Binder design against a MarR family transcriptional regulator

The target was a MarR family transcriptional regulator from Actinomycetes.

Target sequence: MQRLVQHLQQKKEAALARHGLKLWEYEILWRLRSAGEPYRMAPTRLAQGLGVHPATLTSRLDRLQSAGLITREHAPEDRRSLLVGLTPQGAATWAAVIDDQREAGATLLAPLAEKELGHLADLLRVVALAVEEDGPPLMPHVD

Starting minibinder sequence: MSEELRRLKRDLVDAADDFADSLSDAEEARRAYRRFVDAEERFVAEADRSGALSASQWSRVHDLVELVDYAYAVVEARERARRR

This is the structural model for those sequences.
């Protein structure tokens, strides 16, 4: 199990590096994508979900906006609300990272013996239990 | 956390467990994956709307979603290799 976790983390970091993304940048894109179309979220909810100070989030959003991956626009229904949203380029970048991760994992693990497929199933159950019980994350996060 | 969000979380976890049980059968895994994606969308939408999850809770959900996606790619690649 620990060797599998290390392997998956290394592949994730490699995919992010190919797209010039740090983990925290990718997490922002993931949260926006996960909000559903039109992939927009209030900055206060984004900061709360990421566990970062608002000033830190502003700096990170500045970089992503300069890269053309997100926008900051007023909500149509509430002119006082500012929303962070994925651009088409941001959505495409997120999708490309996911595809790279999937292909890297599939290439490495595709010839799995039945026993090793069982280890993957066990890892899924452990991570699912962590979600259910609100335990600590099983995969280390590095900046 | 509201009762609705707890129910949606339970649905997500149950779908992940069902998916974990299905990895050796590509057709079953595909059905379980689709149910997991549907459960994820409902859970994430309500969690975002309510603002109820902490950063560590979001991190655990992200880990699960990413792992399910990886595992499904493995199932698909294994099925392709079997057909050669």
């Amino acid at each position: 199990m620990q060797r599998l976790v290390q392997h998956l983390q290394q592949k994730k970091e490699a995919a992010l590096a190919r797209h010039g993304l740090k983990l925290w940048e990718y997490e922002i894109l993931w949260r926006l994508r996960s909000a559903g179309e039109p992939y927009r979220m209030a900055p206060t909810r984004l900061a709360q979900g990421l566990g970062v100070h608002p000033a830190t989030l502003t700096s990170r959003l500045d970089r992503l906006q300069s890269a053309g991956l997100i926008t900051r626009e007023h909500a149509p229904e509430d002119r006082r609300s500012l929303l962070v949203g994925l651009t088409p380029q941001g959505a495409a970048t997120w999708a490309a990272v996911i595809d790279d991760q999937r292909e890297a994992g599939a290439t490495l693990l595709a010839p799995l013996a039945e026993k090793e497929l069982g280890h993957l199933a066990d890892l899924l159950r452990v991570v699912a239990l962590a979600v259910e019980e609100d335990g600590p994350p099983l995969m280390p996060h590095v900046d | 956390m509201s009762e609705e969000l707890r129910r949606l979380k339970r649905d997500l976890v149950d779908a992940a467990d069902d998916f974990a049980d299905s990895l050796s059968d590509a057709e079953e895994a595909r059905r379980a994956y689709r149910r997991f994606v549907d459960a994820e969308e409902r859970f994430v939408a309500e969690a975002d709307r309510s603002g109820a999850l902490s950063a560590s809770q979001w991190s655990r959900v992200h880990d699960l979603v990413e792992l399910v996606d990886y595992a499904y790619a493995v199932v698909e690649a294994r099925e392709r290799a079997r057909r050669r």

All structures and binding outcomes here were predicted by a model, and none was measured.

The first candidate changed the binder's Ala20 to His and Val61 to Trp, and it ranked far lower than the starting design. His20, in helix 1, hydrogen-bonded to the backbone of target Ala121 but gave up alanine's contact with Leu124. Trp61, in helix 3, leaned on target Trp30 and Val131, which valine had only grazed. Binder Lys9 lost its salt bridge to target Asp134, so the added bulk may have displaced helix 1. The starting design remained the running best.

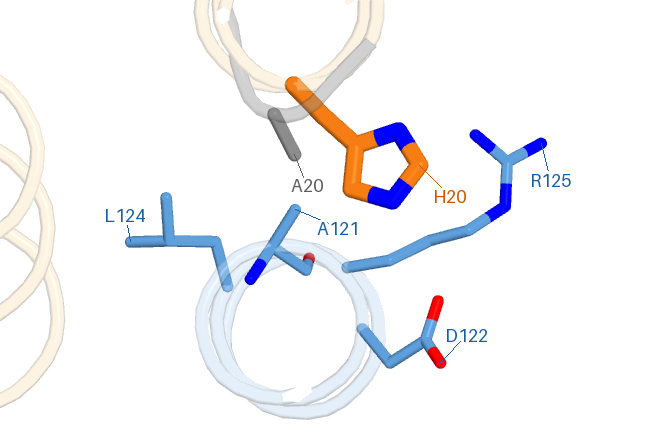
Ala20 to His beside target Ala121, Leu124 and Arg125, with the old side chain gray, the new one orange and target residues blue. Each close-up shows one of several predicted models, with close polar atoms joined by dashes; only those that persist from model to model count as bonds in the text.

Replacing Tyr33 with Glu and Glu66 with Lys was expected to hurt greatly. In helix 2, Tyr33 had hydrogen-bonded to target Arg102, which Glu33 hardly reached. In helix 3, Glu66 had formed a salt bridge with target Lys12, whereas Lys66 found no lasting partner. Repulsion between the lysines was a plausible cause, though either replacement could have contributed.

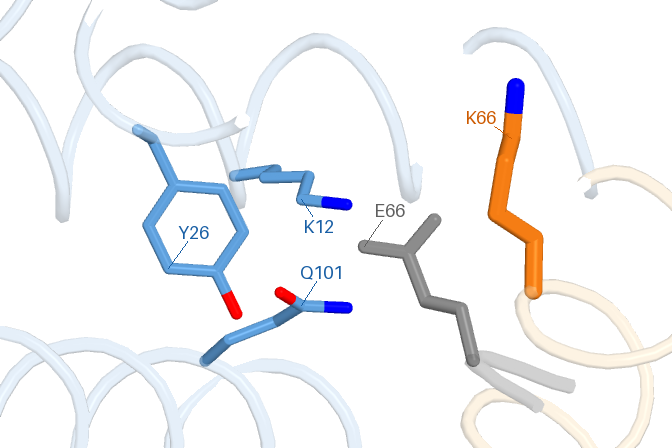
Glu66 to Lys near target Lys12, Tyr26 and Gln101.

With Asp17 to Leu and Arg78 to Glu, the binder was less likely to bind, by the model. Leu17 in helix 1 made fuller contact with target Arg125 and Ala128 than aspartate had. Late in helix 3, however, Glu78 lost arginine's salt bridge to target Glu114 and most of its contact with Leu117. Placing an acid near Glu114 may have outweighed the new packing.

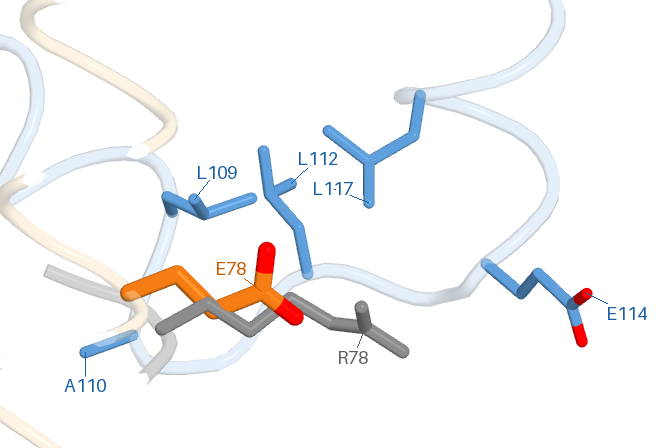
Arg78 to Glu beside target Glu114 and Leu117.

The next candidate combined Leu53 to Phe with Gln57 to Lys and ranked lower. The backbone of Leu53, in the loop before helix 3, had hydrogen-bonded to target Gln48, while Phe53 held no consistent contact. Lys57 still touched target Asp134 but lost glutamine's hydrogen bond and, despite its opposite charge, formed no salt bridge. The missing polar links probably loosened this corner of the interface.

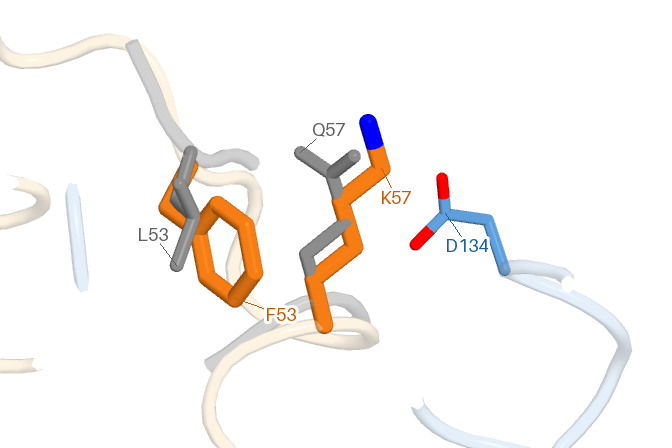
Gln57 to Lys and Leu53 to Phe, shown with target Asp134.

Arg60 to Tyr and Leu67 to Ile, both in helix 3, left the ranking about level and were not kept. Arg60 had made a salt bridge to target Asp134 and hydrogen bonds to the backbone of Ala130, Asp134 and Gly135. Tyrosine lost these bonds but covered much of the same surface, and Ile67 retained leucine's contacts with target Leu123, Leu124 and Val127. This suggested that packing at position 60 could make up for some polar bonding.

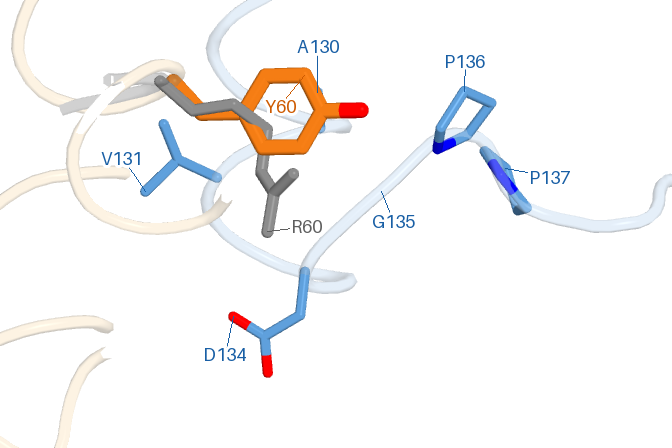
Arg60 to Tyr against target Ala130, Val131, Asp134 and Gly135.

Changing Trp58 to Phe and Arg60 to Glu made binding far less likely, by the model. Trp58 in helix 3 had rested against target Trp30, Arg31 and Gly49, and Arg60 had paired with target Asp134. The model could not place this candidate reliably, so its contacts were unknown. A smaller ring at position 58 and an acid facing Asp134 were both possible liabilities.

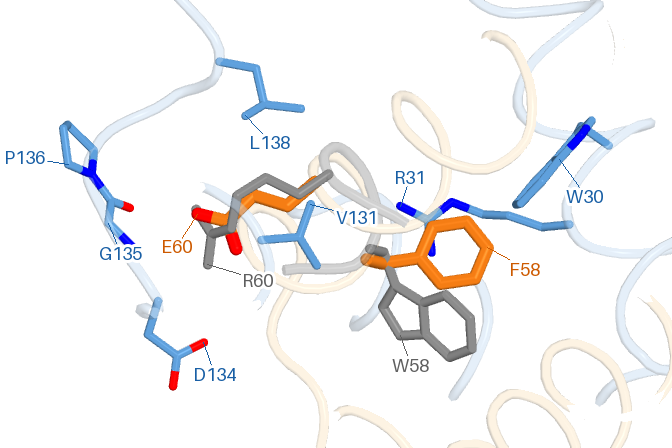
Arg60 to Glu and Trp58 to Phe, with target Trp30, Arg31 and Asp134.

A candidate carrying Ala16 to Glu and Glu66 to Leu ranked far lower. Ala16 in helix 1 had only brushed target Ala128. Glu16 instead brought a charge against the hydrophobic target Leu124, and nearby binder Val13 lost contact with target Ala128 and Val131. Leu66 still touched target Lys12 but could not form the salt bridge. Either mismatch in polarity might have accounted for the drop.

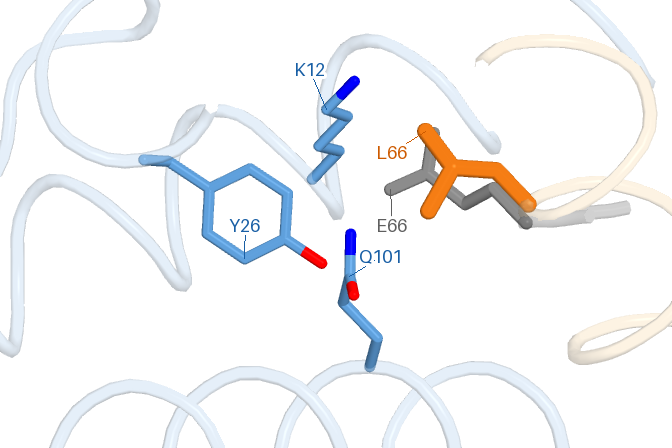
Glu66 to Leu near target Lys12, Tyr26 and Gln101.

Val13 to His and Ala20 to Phe, both in helix 1, were expected to hurt. Of valine's contacts with target Ala128, Val131 and Glu132, histidine kept only Glu132. Phe20 touched target Leu124 and Arg125 but no longer Ala121, and binder Lys9 lost its bonds to target Glu132 and Asp134. As in the first candidate, larger side chains seemed to fit poorly on this closely packed face.

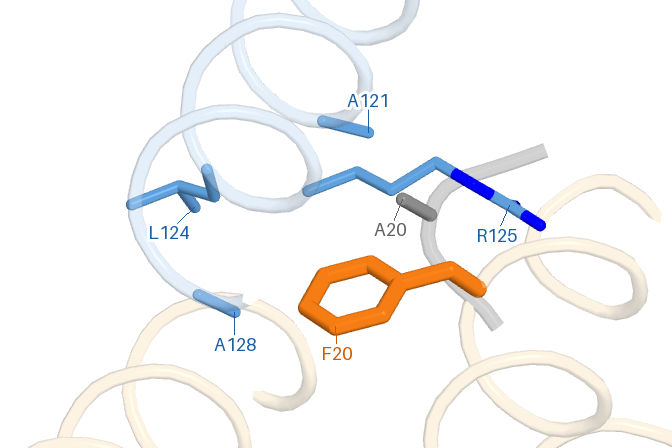
Ala20 to Phe among target Ala121, Leu124, Arg125 and Ala128.

When Arg60 to Tyr was paired with Asp63 to Val, the candidate ranked lower. Tyr60 lay against target Ala130, Gly135 and Pro136, again without arginine's polar bonds. Asp63 in helix 3 had touched target Met139 and hydrogen-bonded to His141, whereas Val63 met target Val5 and Val127. Since Tyr60 had been tolerated alongside Ile67, Val63 was the likelier cause, although it was never tried alone.

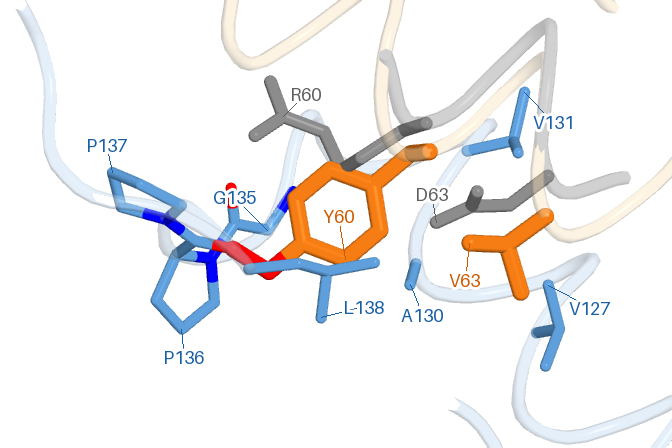
Arg60 to Tyr and Asp63 to Val beside target Val127, Ala130, Gly135 and Pro136.

Replacing Val44 with Thr and Tyr70 with Thr gave a candidate that ranked far higher. Val44 in helix 2 had simply rested on target Ser34, while threonine, similar in size but bearing a hydroxyl, hydrogen-bonded to that residue's backbone. In helix 3, Thr70 kept tyrosine's contact with target Gly105 and lost the one with Leu8. Binder Asp48 and Arg78 gained contacts with target Ala35 and Ala110, respectively, though binder Asp69 lost its salt bridge to target Arg102. The new hydrogen bond, a closer fit without the large ring, or both may have helped. This candidate became the running best.

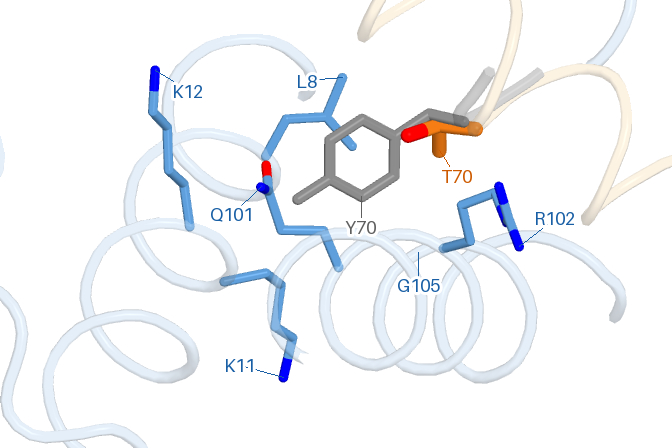
Tyr70 to Thr near target Leu8, Gln101, Arg102 and Gly105.

On that new background, Ser54 to Val and Val74 to Tyr made binding less likely, by the model. Loop position 54 only skimmed target Gln48 and Gly49 with either side chain. In helix 3, Tyr74 kept valine's contact with target Leu109 but traded Leu120 for Ala110 and Leu117. Binder Arg78 lost its own packing against Ala110, suggesting that the ring crowded its neighbor.

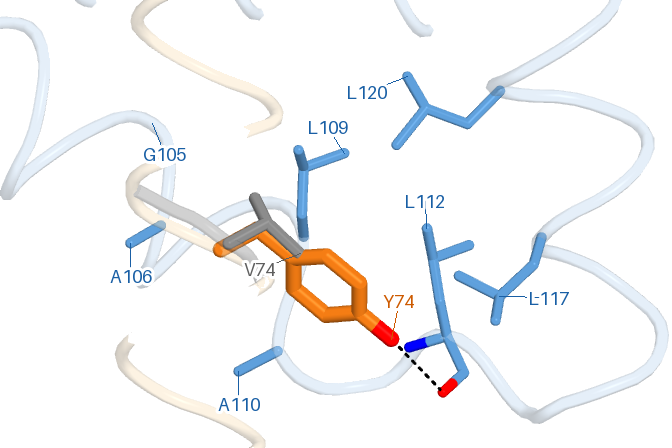
Val74 to Tyr among target Leu109, Ala110, Leu117 and Leu120.

Asp21 to Glu together with Glu66 to Gln ranked lower than the running best. Asp21 in helix 1 had formed a salt bridge with target Arg125, which the longer glutamate scarcely touched despite carrying the same charge as aspartate. Gln66 stayed against target Lys12 but lost the salt bridge, along with the hydrogen bond that Glu66 made to target Tyr26 in the running best. Side-chain length, charge or both appeared to matter for these pairings.

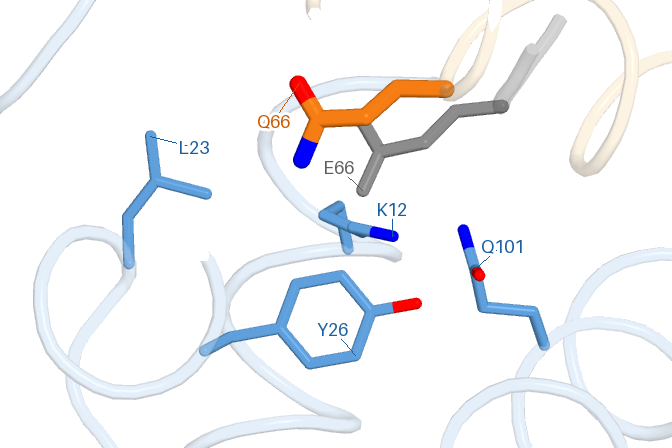
Glu66 to Gln beside target Lys12, Tyr26 and Gln101.

The pair Ala73 to Gln and Arg78 to Ile, in helix 3, was expected to hurt badly. Position 73 touched target Arg102 before and after. In the running best, Arg78 hydrogen-bonded to the backbone of target Ala110 and Leu112. Isoleucine lay against target Ala110, Ala113, Glu114 and Leu117, but its side chain could donate no hydrogen bonds. Broader packing was apparently a poor substitute, although a cost from Gln73 could not be excluded.

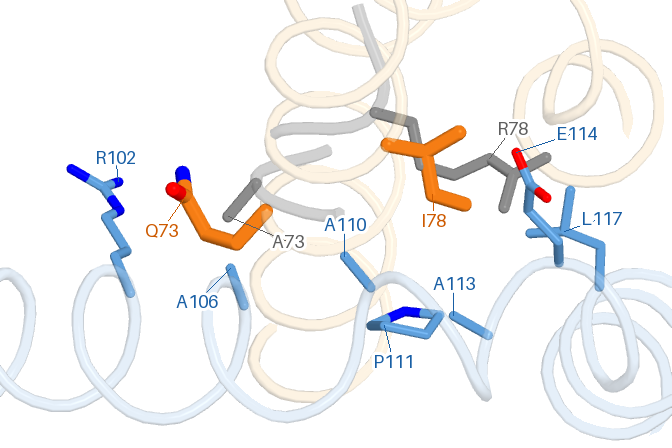
Arg78 to Ile and Ala73 to Gln, with target Arg102, Ala110, Glu114 and Leu117.

With Lys9 to Ala and Asp17 to Pro in helix 1, the candidate ranked far lower. Lys9 had touched target Val131, hydrogen-bonded to the backbone of Glu132 and paired with Asp134, while Asp17 had little contact with the target. No dependable bound arrangement emerged for comparison. Alanine lacked the reach and charge of lysine, and proline may have disrupted the helix itself.

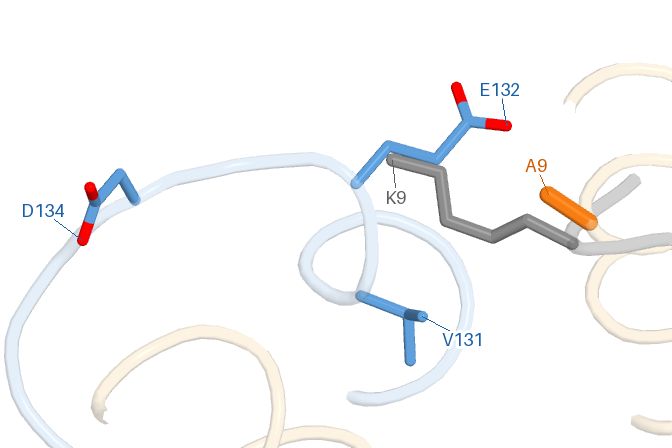
Lys9 to Ala near target Val131, Glu132 and Asp134.

Changing Asp48 to Thr and Ser56 to Gly made binding more likely, by the model. In helix 2, Thr48 gave up aspartate's salt bridge to target Arg31 and its hydrogen bond to Ala35. It still touched Ala35, kept a backbone hydrogen bond to target Arg45 and added contact with Met41. Position 56, early in helix 3, had no regular partner in either form. Threonine's methyl group may have suited the nonpolar Ala35 and Met41, but the contacts did not fully explain the gain. Both replacements joined the running best.

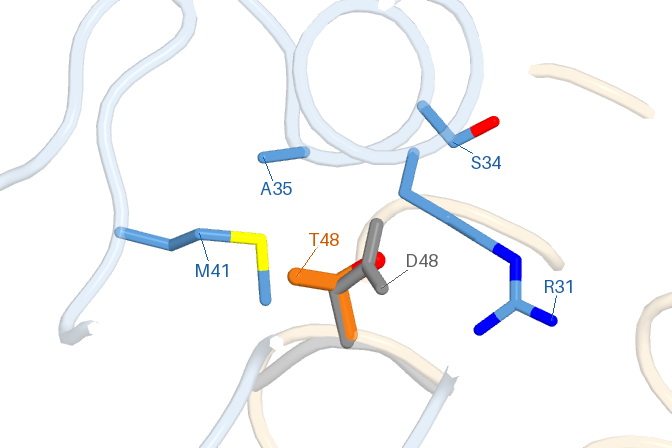
Asp48 to Thr beside target Arg31, Ser34, Ala35 and Met41.

Tyr33 to Phe and Thr70 to Val were expected to help, and both were carried forward. Tyr33 no longer held a stable target contact in the running best, and phenylalanine made none either. Val70 kept threonine's contact with target Gly105 and added Gln101. New hydrogen bonds also linked binder His62 to target Glu27 and binder Lys9 to the backbone of target Val131. A compact nonpolar side chain plausibly fitted better at position 70, though Phe33 might have contributed indirectly.

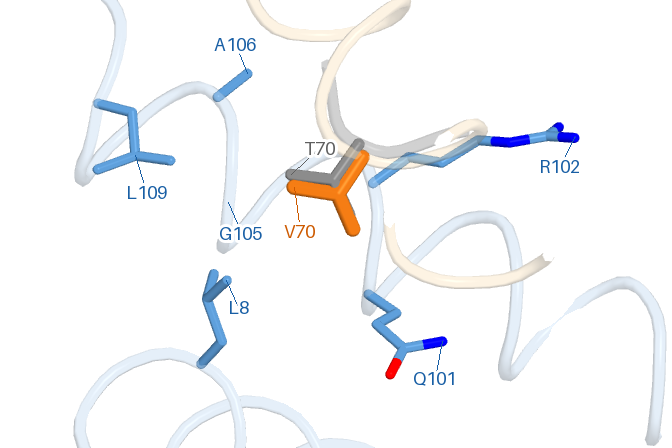
Thr70 to Val near target Gln101, Arg102 and Gly105.

A candidate with Val61 to Ser and Arg78 to Val ranked far lower and was not kept. Val61 had made only glancing contact with target Trp30 and Val131, while Arg78 had bonded to the backbone of target Ala110 and Leu112 and paired with Glu114. The predicted complex was too uncertain to show new contacts. Losing arginine's bonds was a likely cost, consistent with the other replacements there, and serine may also have weakened helix 3.

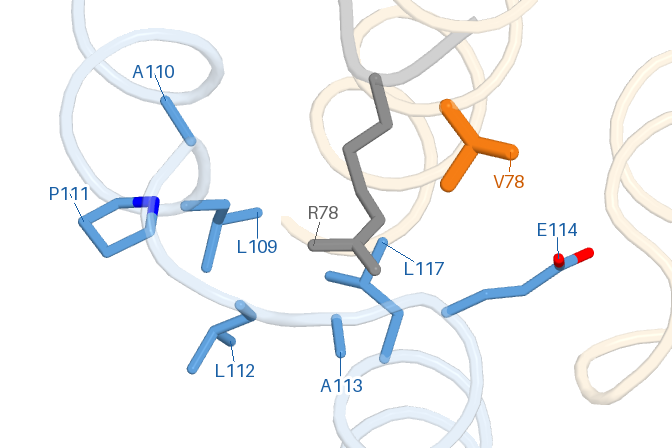
Arg78 to Val among target Ala110, Leu112, Glu114 and Leu117.

The best design overall carried Tyr33 to Phe, Val44 to Thr, Asp48 to Thr, Ser56 to Gly and Tyr70 to Val. It ranked far higher than the start, and its interface was predicted with confidence.

Final sequence: MSEELRRLKRDLVDAADDFADSLSDAEEARRAFRRFVDAEERFTAEATRSGALSAGQWSRVHDLVELVDVAYAVVEARERARRR

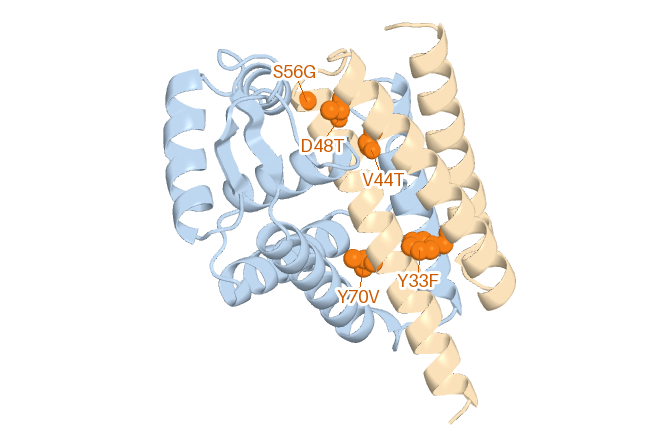
The whole final complex, with the target pale blue, the binder pale orange and side chains that differ from the start as orange spheres.

Taken together, the predictions favored a hydrophobic center in which binder Val13, Phe19, Ala20, Leu23, Leu64, Leu67 and Ala71 covered the target helix from Leu120 to Val131, with binder Trp58 and His62 against target Trp30. Around it they favored matched charges: binder Lys9 with target Asp134, Asp21 with target Arg125, Glu66 with target Lys12, and Arg78 with target Glu114 and the nearby backbone. The higher-ranking designs had compact, branched side chains, with threonine at 44 bonding to target Ser34, threonine at 48 against target Ala35 and Met41, and valine at 70 against target Gly105. Binder position 60 accepted arginine or, in one pairing, tyrosine.

The predictions disfavored candidates with bulky rings at binder positions 13, 20, 61 or 74, acids at 16, 60 or 78, proline in helix 1, or any tested replacement of Glu66 or Arg78. Because replacements always came in pairs, each of these single-position preferences remained an inference.